The target was a DUF1045 domain-containing protein from Edwardsiella.

Target sequence: MRRGLSACALMCLLAGTAWGAAPGKSYDVFIIPSAGVNTLITQTSEQLAECGLTSLARQGFMPHVTLYLADYGPDALPRLQREVAALSRQWQPFPLQLTHLTQTRGDWLMIAVQNSPSLQRLSDSLVQRLSPYRDKSAAMPAWVNAYPEKKAAFAQYGSPNVFTHFDPHITLLAQSDHAALSQFMQRYGQHFSAQRVEAIGLGISETDSNGQSRTVLARYDFSAPAAQAAAKP

Starting minibinder sequence: NIIDAYLEFQDKVAKYVKKVSPSIDIDDLFAIMRSVEAIIVEDDVELAKEIVEENDIDLPKEVIDEIFEKAEKLREEVLSQ

In silico complex, binder last:
């Protein structure tokens, strides 16, 4: 029971509004990659189109690296903004290594991002800052049921992909046609060139059921003074 | 540097809190650790107090006050070097 979120006290004060409880929202806190990623995304989207696949980027969704995606009550955004802004003032830009394409068993397409001590610590810091404020009644995605460790992580932290299960990536396609995606991987998968870009800041977006968004609600570039930067553990 | 000092102190705080309250909820543990960061890294004692109050952390006030005092002293020590 949280004092600032006590529905009983606020509901007594708001009873005259006749408003029902607002639905929860899914917010993603994510790394904003440097603009060099856009060339790769555009080139890969063209190759996908040759195989009959329209990438998330061509559909207007923003490329990003999720650090913590969870559900929240309707009034959470200002707190997320405060916490993410404060964290961004402790970091400087750091490298992201884009290594290869991955077709998941659910027929998603992703660019794998090599994990690093900096990337892991940034995700862990966000989970620590934000998970206390998550909607603890949020429904677990059905796919998580097949993975006991991810089910436990979701119950404890509100996300199946945190701490030891953190697996950074950029999503190019949500679930897609298996044959078309397999053809794309056969033709182009081995030609992916590893690329270094930079993590330059943090963003907040409200996401759809696939964890995707077309708009950034808030953006905070990394601005730490060099002497106090947290980019390396 | 102050972030390195916080990270080392963070481990000590987590161990101490689990010793005092072995069944502490993970969200309360994270909230107290965030409060310590607010003090050491952000120099924001008022934010630290707000986080404790918002989360209704299940720890004795004396334990929380001790943690805050040690965090303030650590920041002073690091900045004096």
């Amino acid at each position: 029971m949280r004092r600032g979120l006590s529905a009983c006290a606020l509901m007594c004060l708001l009873a005259g509004t006749a408003w029902g409880a607002a639905p929860g929202k899914s917010y993603d806190v994510f790394i904003i990659p440097s603009a060099g990623v856009n060339t790769l995304i555009t080139q890969t989207s063209e190759q996908l189109a040759e195989c009959g696949l329209t990438s998330l980027a061509r559909q207007g969704f923003m490329p990003h690296v999720t650090l913590y995606l969870a559900d929240y009550g309707p009034d959470a955004l200002p707190r997320l903004q405060r916490e993410v802004a404060a964290l961004s003032r402790q970091w400087q830009p750091f490298p992201l290594q884009l290594t290869h394409l991955t077709q998941t068993r659910g027929d998603w397409l992703m660019i794998a991002v090599q994990n690093s001590p900096s990337l892991q610590r940034l995700s862990d810091s966000l989970v620590q800052r934000l998970s206390p404020y998550r909607d603890k009644s949020a429904a677990m995605p059905a796919w998580v049921n097949a993975y006991p460790e991810k089910k436990a992580a979701f119950a404890q932290y509100g996300s199946p992909n945190v701490f030891t299960h953190f697996d950074p990536h950029i999503t190019l396609l949500a679930q897609s046609d298996h044959a078309a995606l397999s053809q794309f991987m056969q033709r182009y998968g081995q030609h992916f060139s590893a690329q270094r870009v930079e993590a330059i800041g943090l963003g907040i977006s409200e996401t759809d059921s696939n964890g995707q968004s077309r708009t950034v609600l808030a953006r905070y570039d990394f601005s730490a003074p060099a002497a106090q930067a947290a980019a390396k553990p | 540097n102050i972030i390195d000092a916080y990270l080392e102190f963070q481990d000590k705080v987590a161990k101490y809190v689990k010793k005092v309250s072995p069944s502490i909820d993970i969200d309360d543990l994270f909230a107290i650790m965030r409060s310590v960061e607010a003090i050491i890294v952000e120099d924001d004692v008022e934010l630290a107090k707000e986080i404790v109050e918002e989360n209704d952390i299940d720890l004795p006030k004396e334990v929380i006050d001790e943690i805050f005092e040690k965090a303030e002293k650590l920041r002073e020590e690091v900045l004096s070097q």

All structures here were computed, and every effect on binding is a prediction that has not been checked by experiment.

The first design introduced E54K into helix 3 of the binder, where Glu54 formed a salt bridge with the target's Arg79. The mutation was predicted to impair binding, so the starting sequence remained the current lead. Lys54 only grazed the target's Arg79 and Tyr133. Other contacts shifted too: binder Glu50 paired with Arg79 and Ile26 met target Gln156, while binder Leu7 and Phe30 lost touch with target Arg121 and Pro132, respectively. Placing a positive charge where an acid had faced an arginine probably cost more than the new contacts repaid.

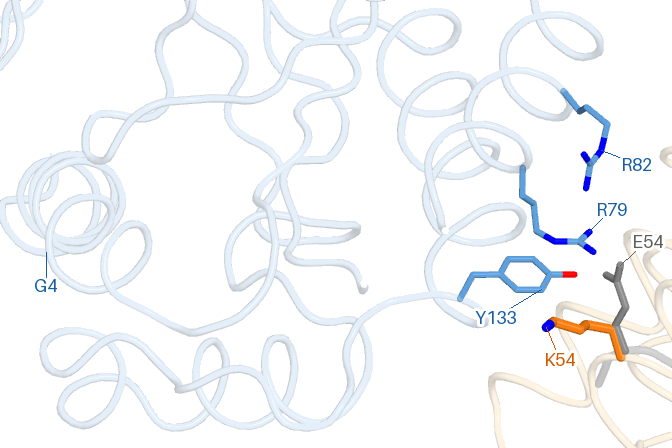
E54K near target Arg79, Arg82 and Tyr133, with the old side chain in gray, the new one in orange and target residues in blue. Here and below, any dashes link polar atoms that lie close in one sampled model; a bond that most other predictions lack is treated as absent in the text.

Met33, on binder helix 2, made only glancing contact with the target's Gln128. Its mutation, M33F, was predicted to improve binding, and this design became the current lead. Phe33 rested against Gln128, suggesting that a flat, rigid ring offered the glutamine a better packing surface than a flexible methionine did.

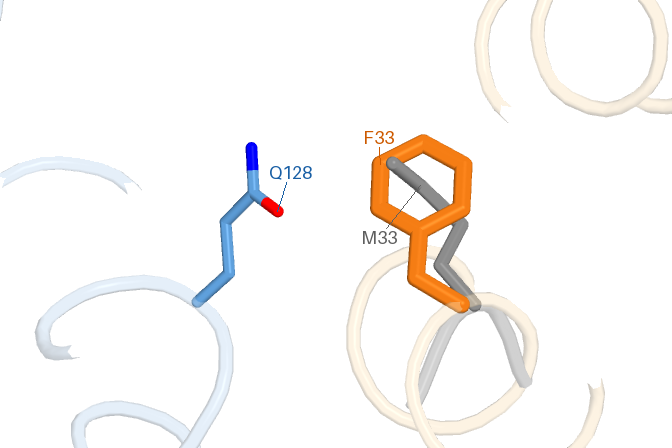
M33F beside the target's Gln128.

D27E lengthened an acidic side chain on helix 2, where Asp27 lay against the target's Pro132 and formed salt bridges with its Arg134 and Lys136. Predicted binding was severely impaired, and Asp27 stayed. Glu27 kept both salt bridges and leaned on Lys136, but neither it nor binder Phe30 packed against Pro132 any longer. With the charge unchanged, the likely problem was the extra methylene group, which may have disturbed a close fit around the proline.

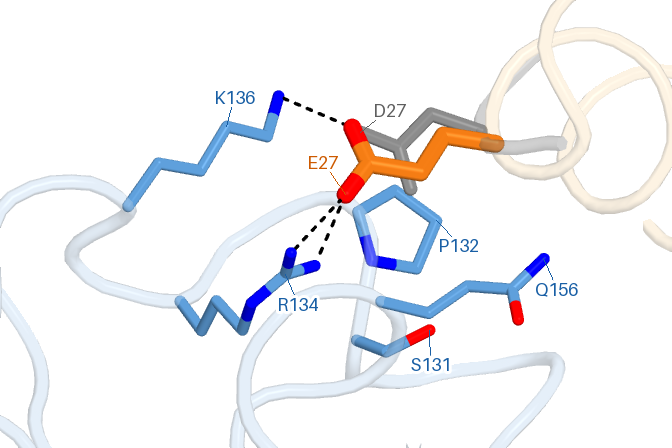
D27E with target Pro132, Arg134 and Lys136.

At the binder's N terminus, N1I replaced an asparagine that touched the target's Gln228. This design was predicted to impair binding and was set aside. Ile1 found no lasting partner on the target. A polar amide may suit this probably exposed chain end better than a branched hydrocarbon, which gains little unless it is buried.

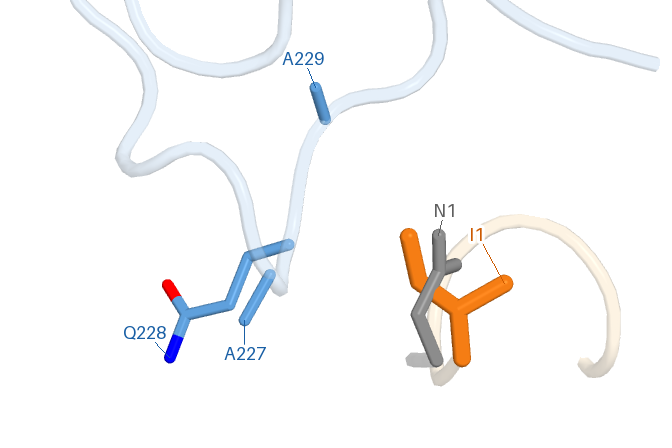
N1I near target Ala227, Gln228 and Ala229.

On helix 1, L7Y changed a leucine that lay against the target's Arg121. Binding was predicted to improve, and Tyr7 joined Phe33 in the current lead. The tyrosine preserved the packing against Arg121 and added a hydrogen bond to target Ser125, while binder Asp4 gained a salt bridge with Arg121. Tyrosine plausibly suited this polar patch because its ring can lie along an arginine while its hydroxyl reaches a second partner.

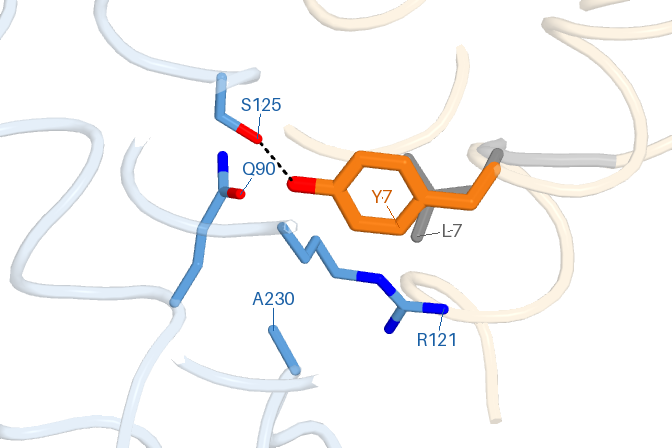
L7Y with target Arg121 and Ser125.

D27N removed the charge from binder Asp27, the partner of target Pro132, Arg134 and Lys136, while keeping its size. The amide was predicted to impair binding and was not adopted. Asn27 hydrogen-bonded to target Ser131 and Arg134 and packed against Pro132 and Lys136, but the salt bridges were gone. Binder Ile26 gained contact with target Tyr157, whereas binder Asp4 and Val41 lost their links to target Arg121 and Gln90. Taken with the larger penalty for glutamate, this suggested that the site favored both a negative charge and a short side chain.

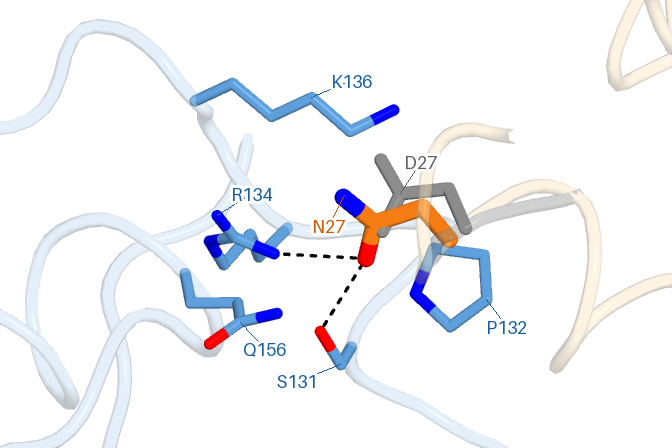
D27N among target Ser131, Pro132, Arg134 and Lys136.

The next design reversed a charge on helix 2 with R34E. Binder Arg34 packed against the target's Glu83 and Arg129, forming a salt bridge with the former while sitting close to the like charge of the latter. The reversal was predicted to impair binding greatly, leaving the current lead in place. The variant could not be positioned reliably on the target, so its contacts were unknown. Repulsion from Glu83 and loss of the long arginine's packing may have outweighed any attraction to Arg129.

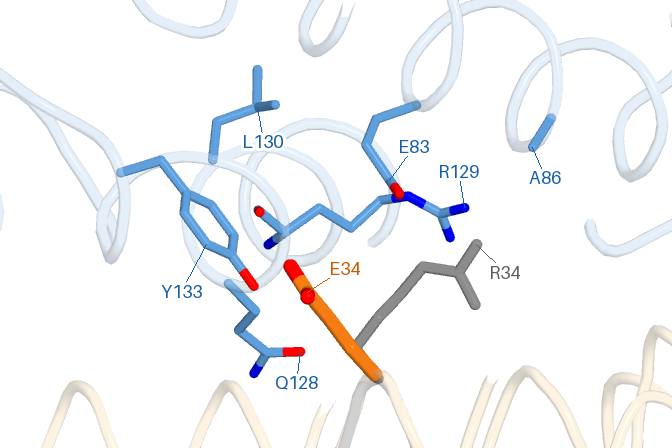
R34E laid onto the earlier design's pose, with target Glu83, Arg129 and Tyr133.

Y7F removed the hydroxyl from binder Tyr7, which lay along target Arg121 and hydrogen-bonded to Ser125. The modeling predicted impaired binding, and tyrosine was retained. Phe7 still packed against Arg121 but could not make the hydrogen bond. Since no other contact changed, the comparison pointed to the bond with Ser125 as a real part of tyrosine's advantage.

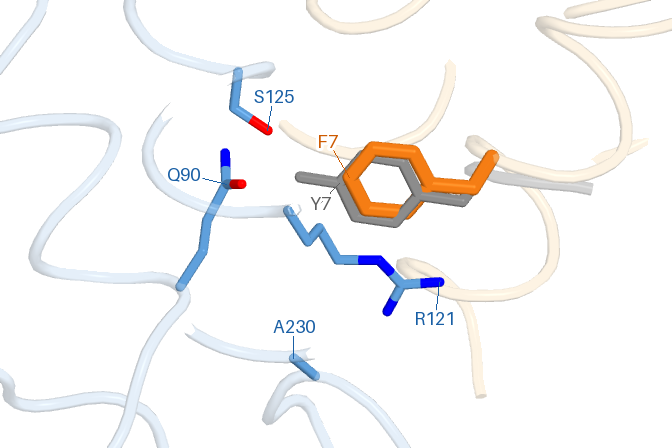
Y7F beside target Arg121 and Ser125.

Binder Ile26, on helix 2, just brushed the target's Gln156 and Tyr157, and I26Q put a polar side chain there. Binding was predicted to stay about the same, so the current lead kept isoleucine. Gln26 formed a hydrogen bond with Gln156 and settled against Tyr157. These added contacts brought no clear benefit, perhaps because the polar groups had to give up similar bonds to water.

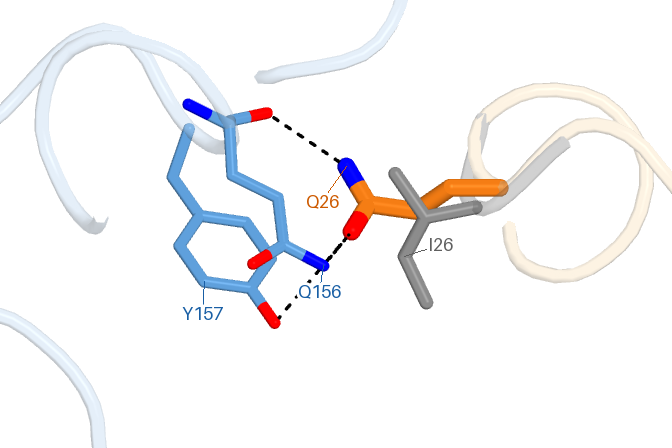
I26Q with target Gln156 and Tyr157.

D11E extended Asp11, a helix 1 residue with no persistent contact with the target. The mutation was predicted to leave binding essentially unchanged and was not carried forward. Glu11 did not engage the target either. The same exchange that was so costly at binder position 27 was tolerated here, presumably because there was no close fit to disturb.

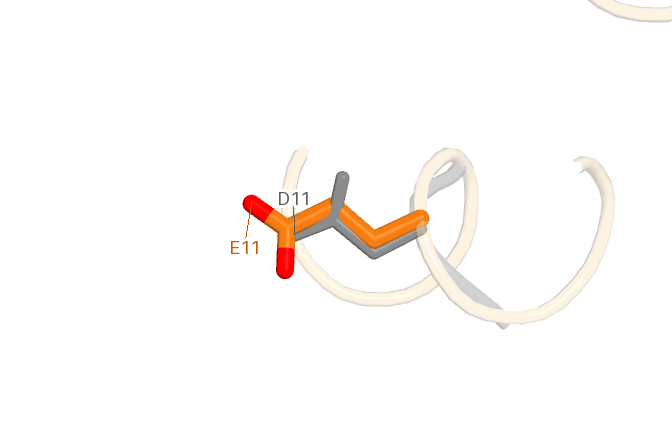
D11E on the binder, with no target residue close enough to be drawn.

In the current lead, Phe30 on helix 2 nestled among the target's Gln128, Pro132, Tyr157 and Phe163. F30N exchanged it for a small polar residue and was predicted to impair binding drastically, so the phenylalanine stayed. No dependable bound arrangement emerged for this design. Asparagine probably could not cover the proline and aromatic surfaces that the ring had buried, depriving the binder of an anchor.

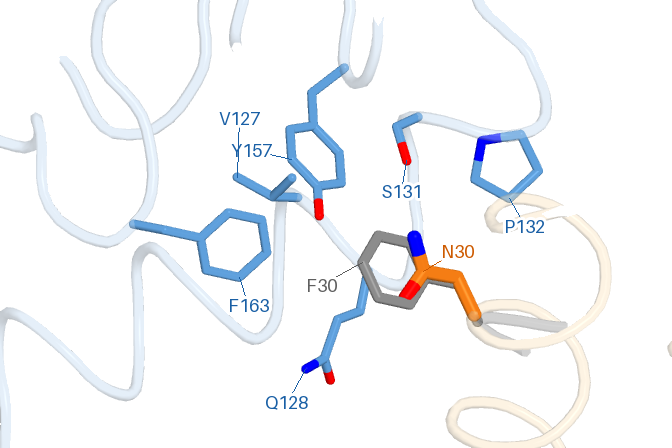
F30N amid target Gln128, Pro132, Tyr157 and Phe163.

On helix 3, N55D turned an amide into an acid where Asn55 both hydrogen-bonded to and packed against the target's Tyr133. A large impairment of binding was predicted, and the design was dropped. Asp55 was left with only marginal contact with Tyr133. That loss alone may not explain the size of the effect; an added negative charge beside the tyrosine, and next to the binder's own Glu54, may also have been unfavorable.

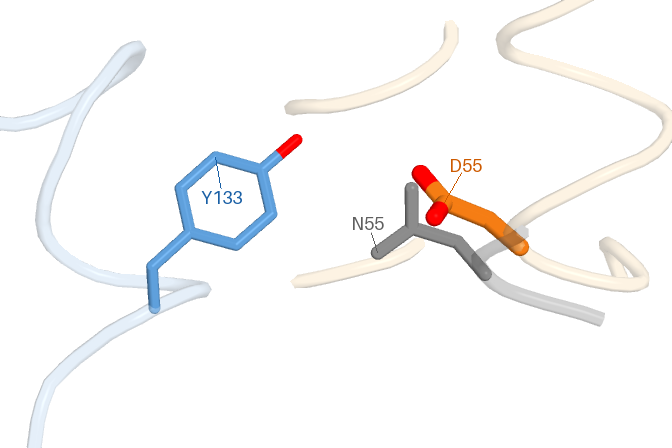
N55D next to the target's Tyr133.

F33M restored the starting methionine in place of binder Phe33, which rested on target Gln128, this time with Tyr7 present. The reversion was predicted to impair binding, and the current lead kept Phe33. Met33 held no stable contact with the target. Although binder Asp27 gained packing against target Lys136, binder Asp4 lost its salt bridge to Arg121, Tyr7 its hydrogen bond to Ser125, and Val41 its contact with Gln90. The ring therefore seemed to help seat other parts of the binder as well.

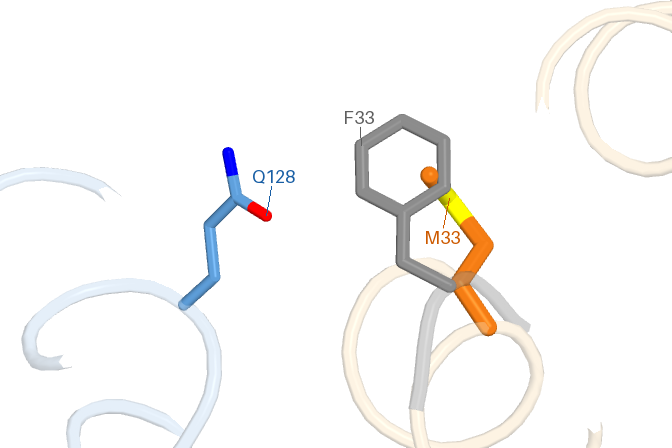
F33M beside the target's Gln128.

I3R placed a long, charged side chain on helix 1, where Ile3 was tucked against the target's Gln90, Ala229 and Ala230. It was predicted to impair binding sharply and was not kept. Arg3 lay against target Trp91 instead of those partners. The salt bridge from binder Asp4 to target Arg121 also disappeared, as did the hydrogen bond from binder Glu37 to target Gln90. A compact hydrophobic residue likely fitted the small alanine surfaces in a way that arginine could not.

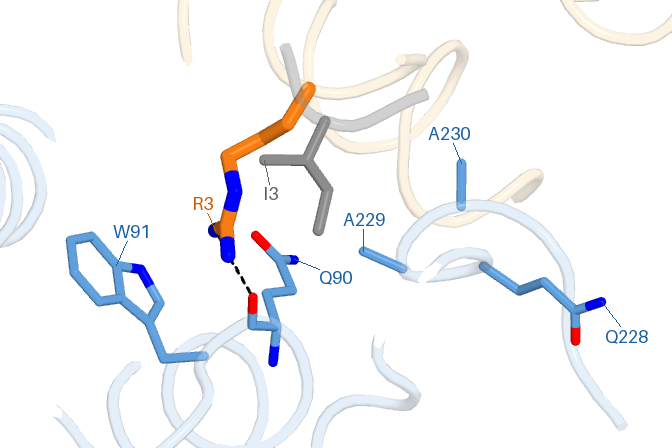
I3R with target Gln90, Trp91, Ala229 and Ala230.

With F30V, a smaller hydrophobic residue replaced the binder ring that contacted target Gln128, Pro132, Tyr157 and Phe163. The prediction was for heavily impaired binding, and Phe30 remained. As with asparagine, the modeling gave no trustworthy placement of the binder. Hydrophobic character alone was apparently insufficient: valine lacks the reach and flat face of phenylalanine, and its branched shape is also less favorable in a helix.

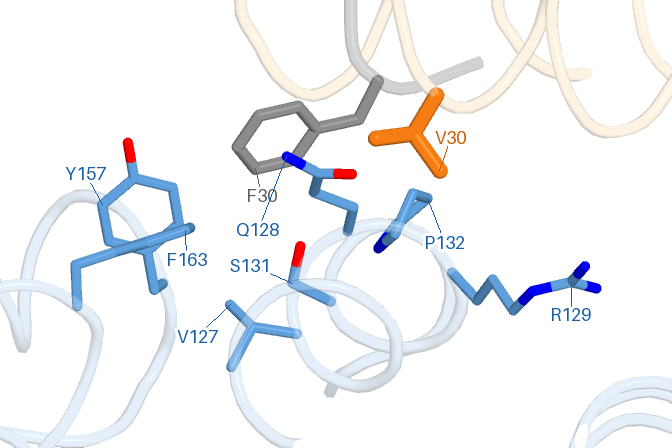
F30V surrounded by target Gln128, Pro132, Tyr157 and Phe163.

A31L enlarged Ala31, a helix 2 residue that had no consistent contact with the target. This mutation was predicted to improve binding and entered the current lead. Leu31 reached the target's Pro132 and Tyr133, probably extending the nonpolar patch next to binder Phe30. Binder Asn55 lost its hydrogen bond to Tyr133, so that bond was evidently dispensable once leucine covered the area. This also fitted the idea that the penalty for N55D owed something to the added charge.

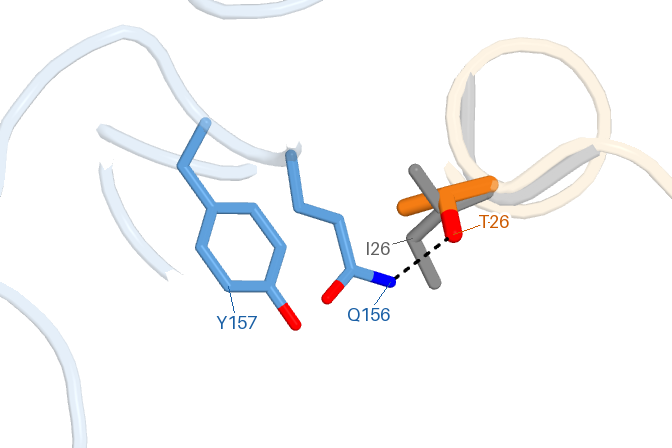
A31L with target Pro132 and Tyr133.



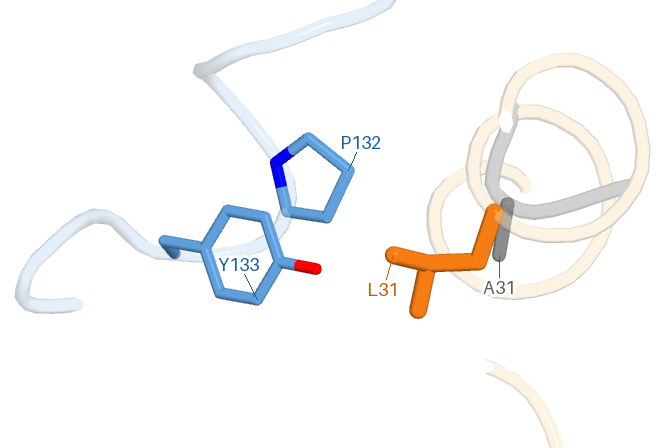
The best design overall combined L7Y, A31L and M33F. It was predicted to bind far better than the starting minibinder, and its interface was modeled with confidence.

Final sequence: NIIDAYYEFQDKVAKYVKKVSPSIDIDDLFLIFRSVEAIIVEDDVELAKEIVEENDIDLPKEVIDEIFEKAEKLREEVLSQ

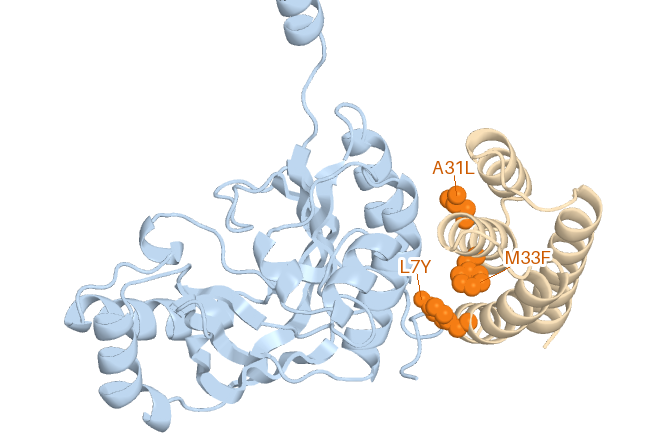
The whole final complex, with the target in pale blue, the binder in pale orange and the side chains that differ from the start as orange spheres.

For this target, the predictions favored an interface centered on binder helix 2. Position 30 needed a large aromatic ring against target Gln128, Pro132, Tyr157 and Phe163, supported by leucine at 31 on Pro132 and Tyr133 and phenylalanine at 33 on Gln128. Matched charges surrounded this packing: a short acid at binder position 27 for target Arg134 and Lys136, arginine at 34 for target Glu83, and glutamate at 54 for target Arg79. Toward the binder's N terminus, the preferred residues were a polar asparagine at 1, a compact hydrophobic isoleucine at 3, and a tyrosine at 7 whose hydroxyl could reach target Ser125.

The predictions disfavored shrinking binder position 30, lengthening or neutralizing the acid at 27, reversing the charge at 34 or 54, and introducing arginine at 3 or aspartate at 55. Positions 11 and 26 tolerated the substitutions tried without benefiting. Overall, the favored side chains added packing or a well-placed hydrogen bond while preserving the fit around the target's Pro132.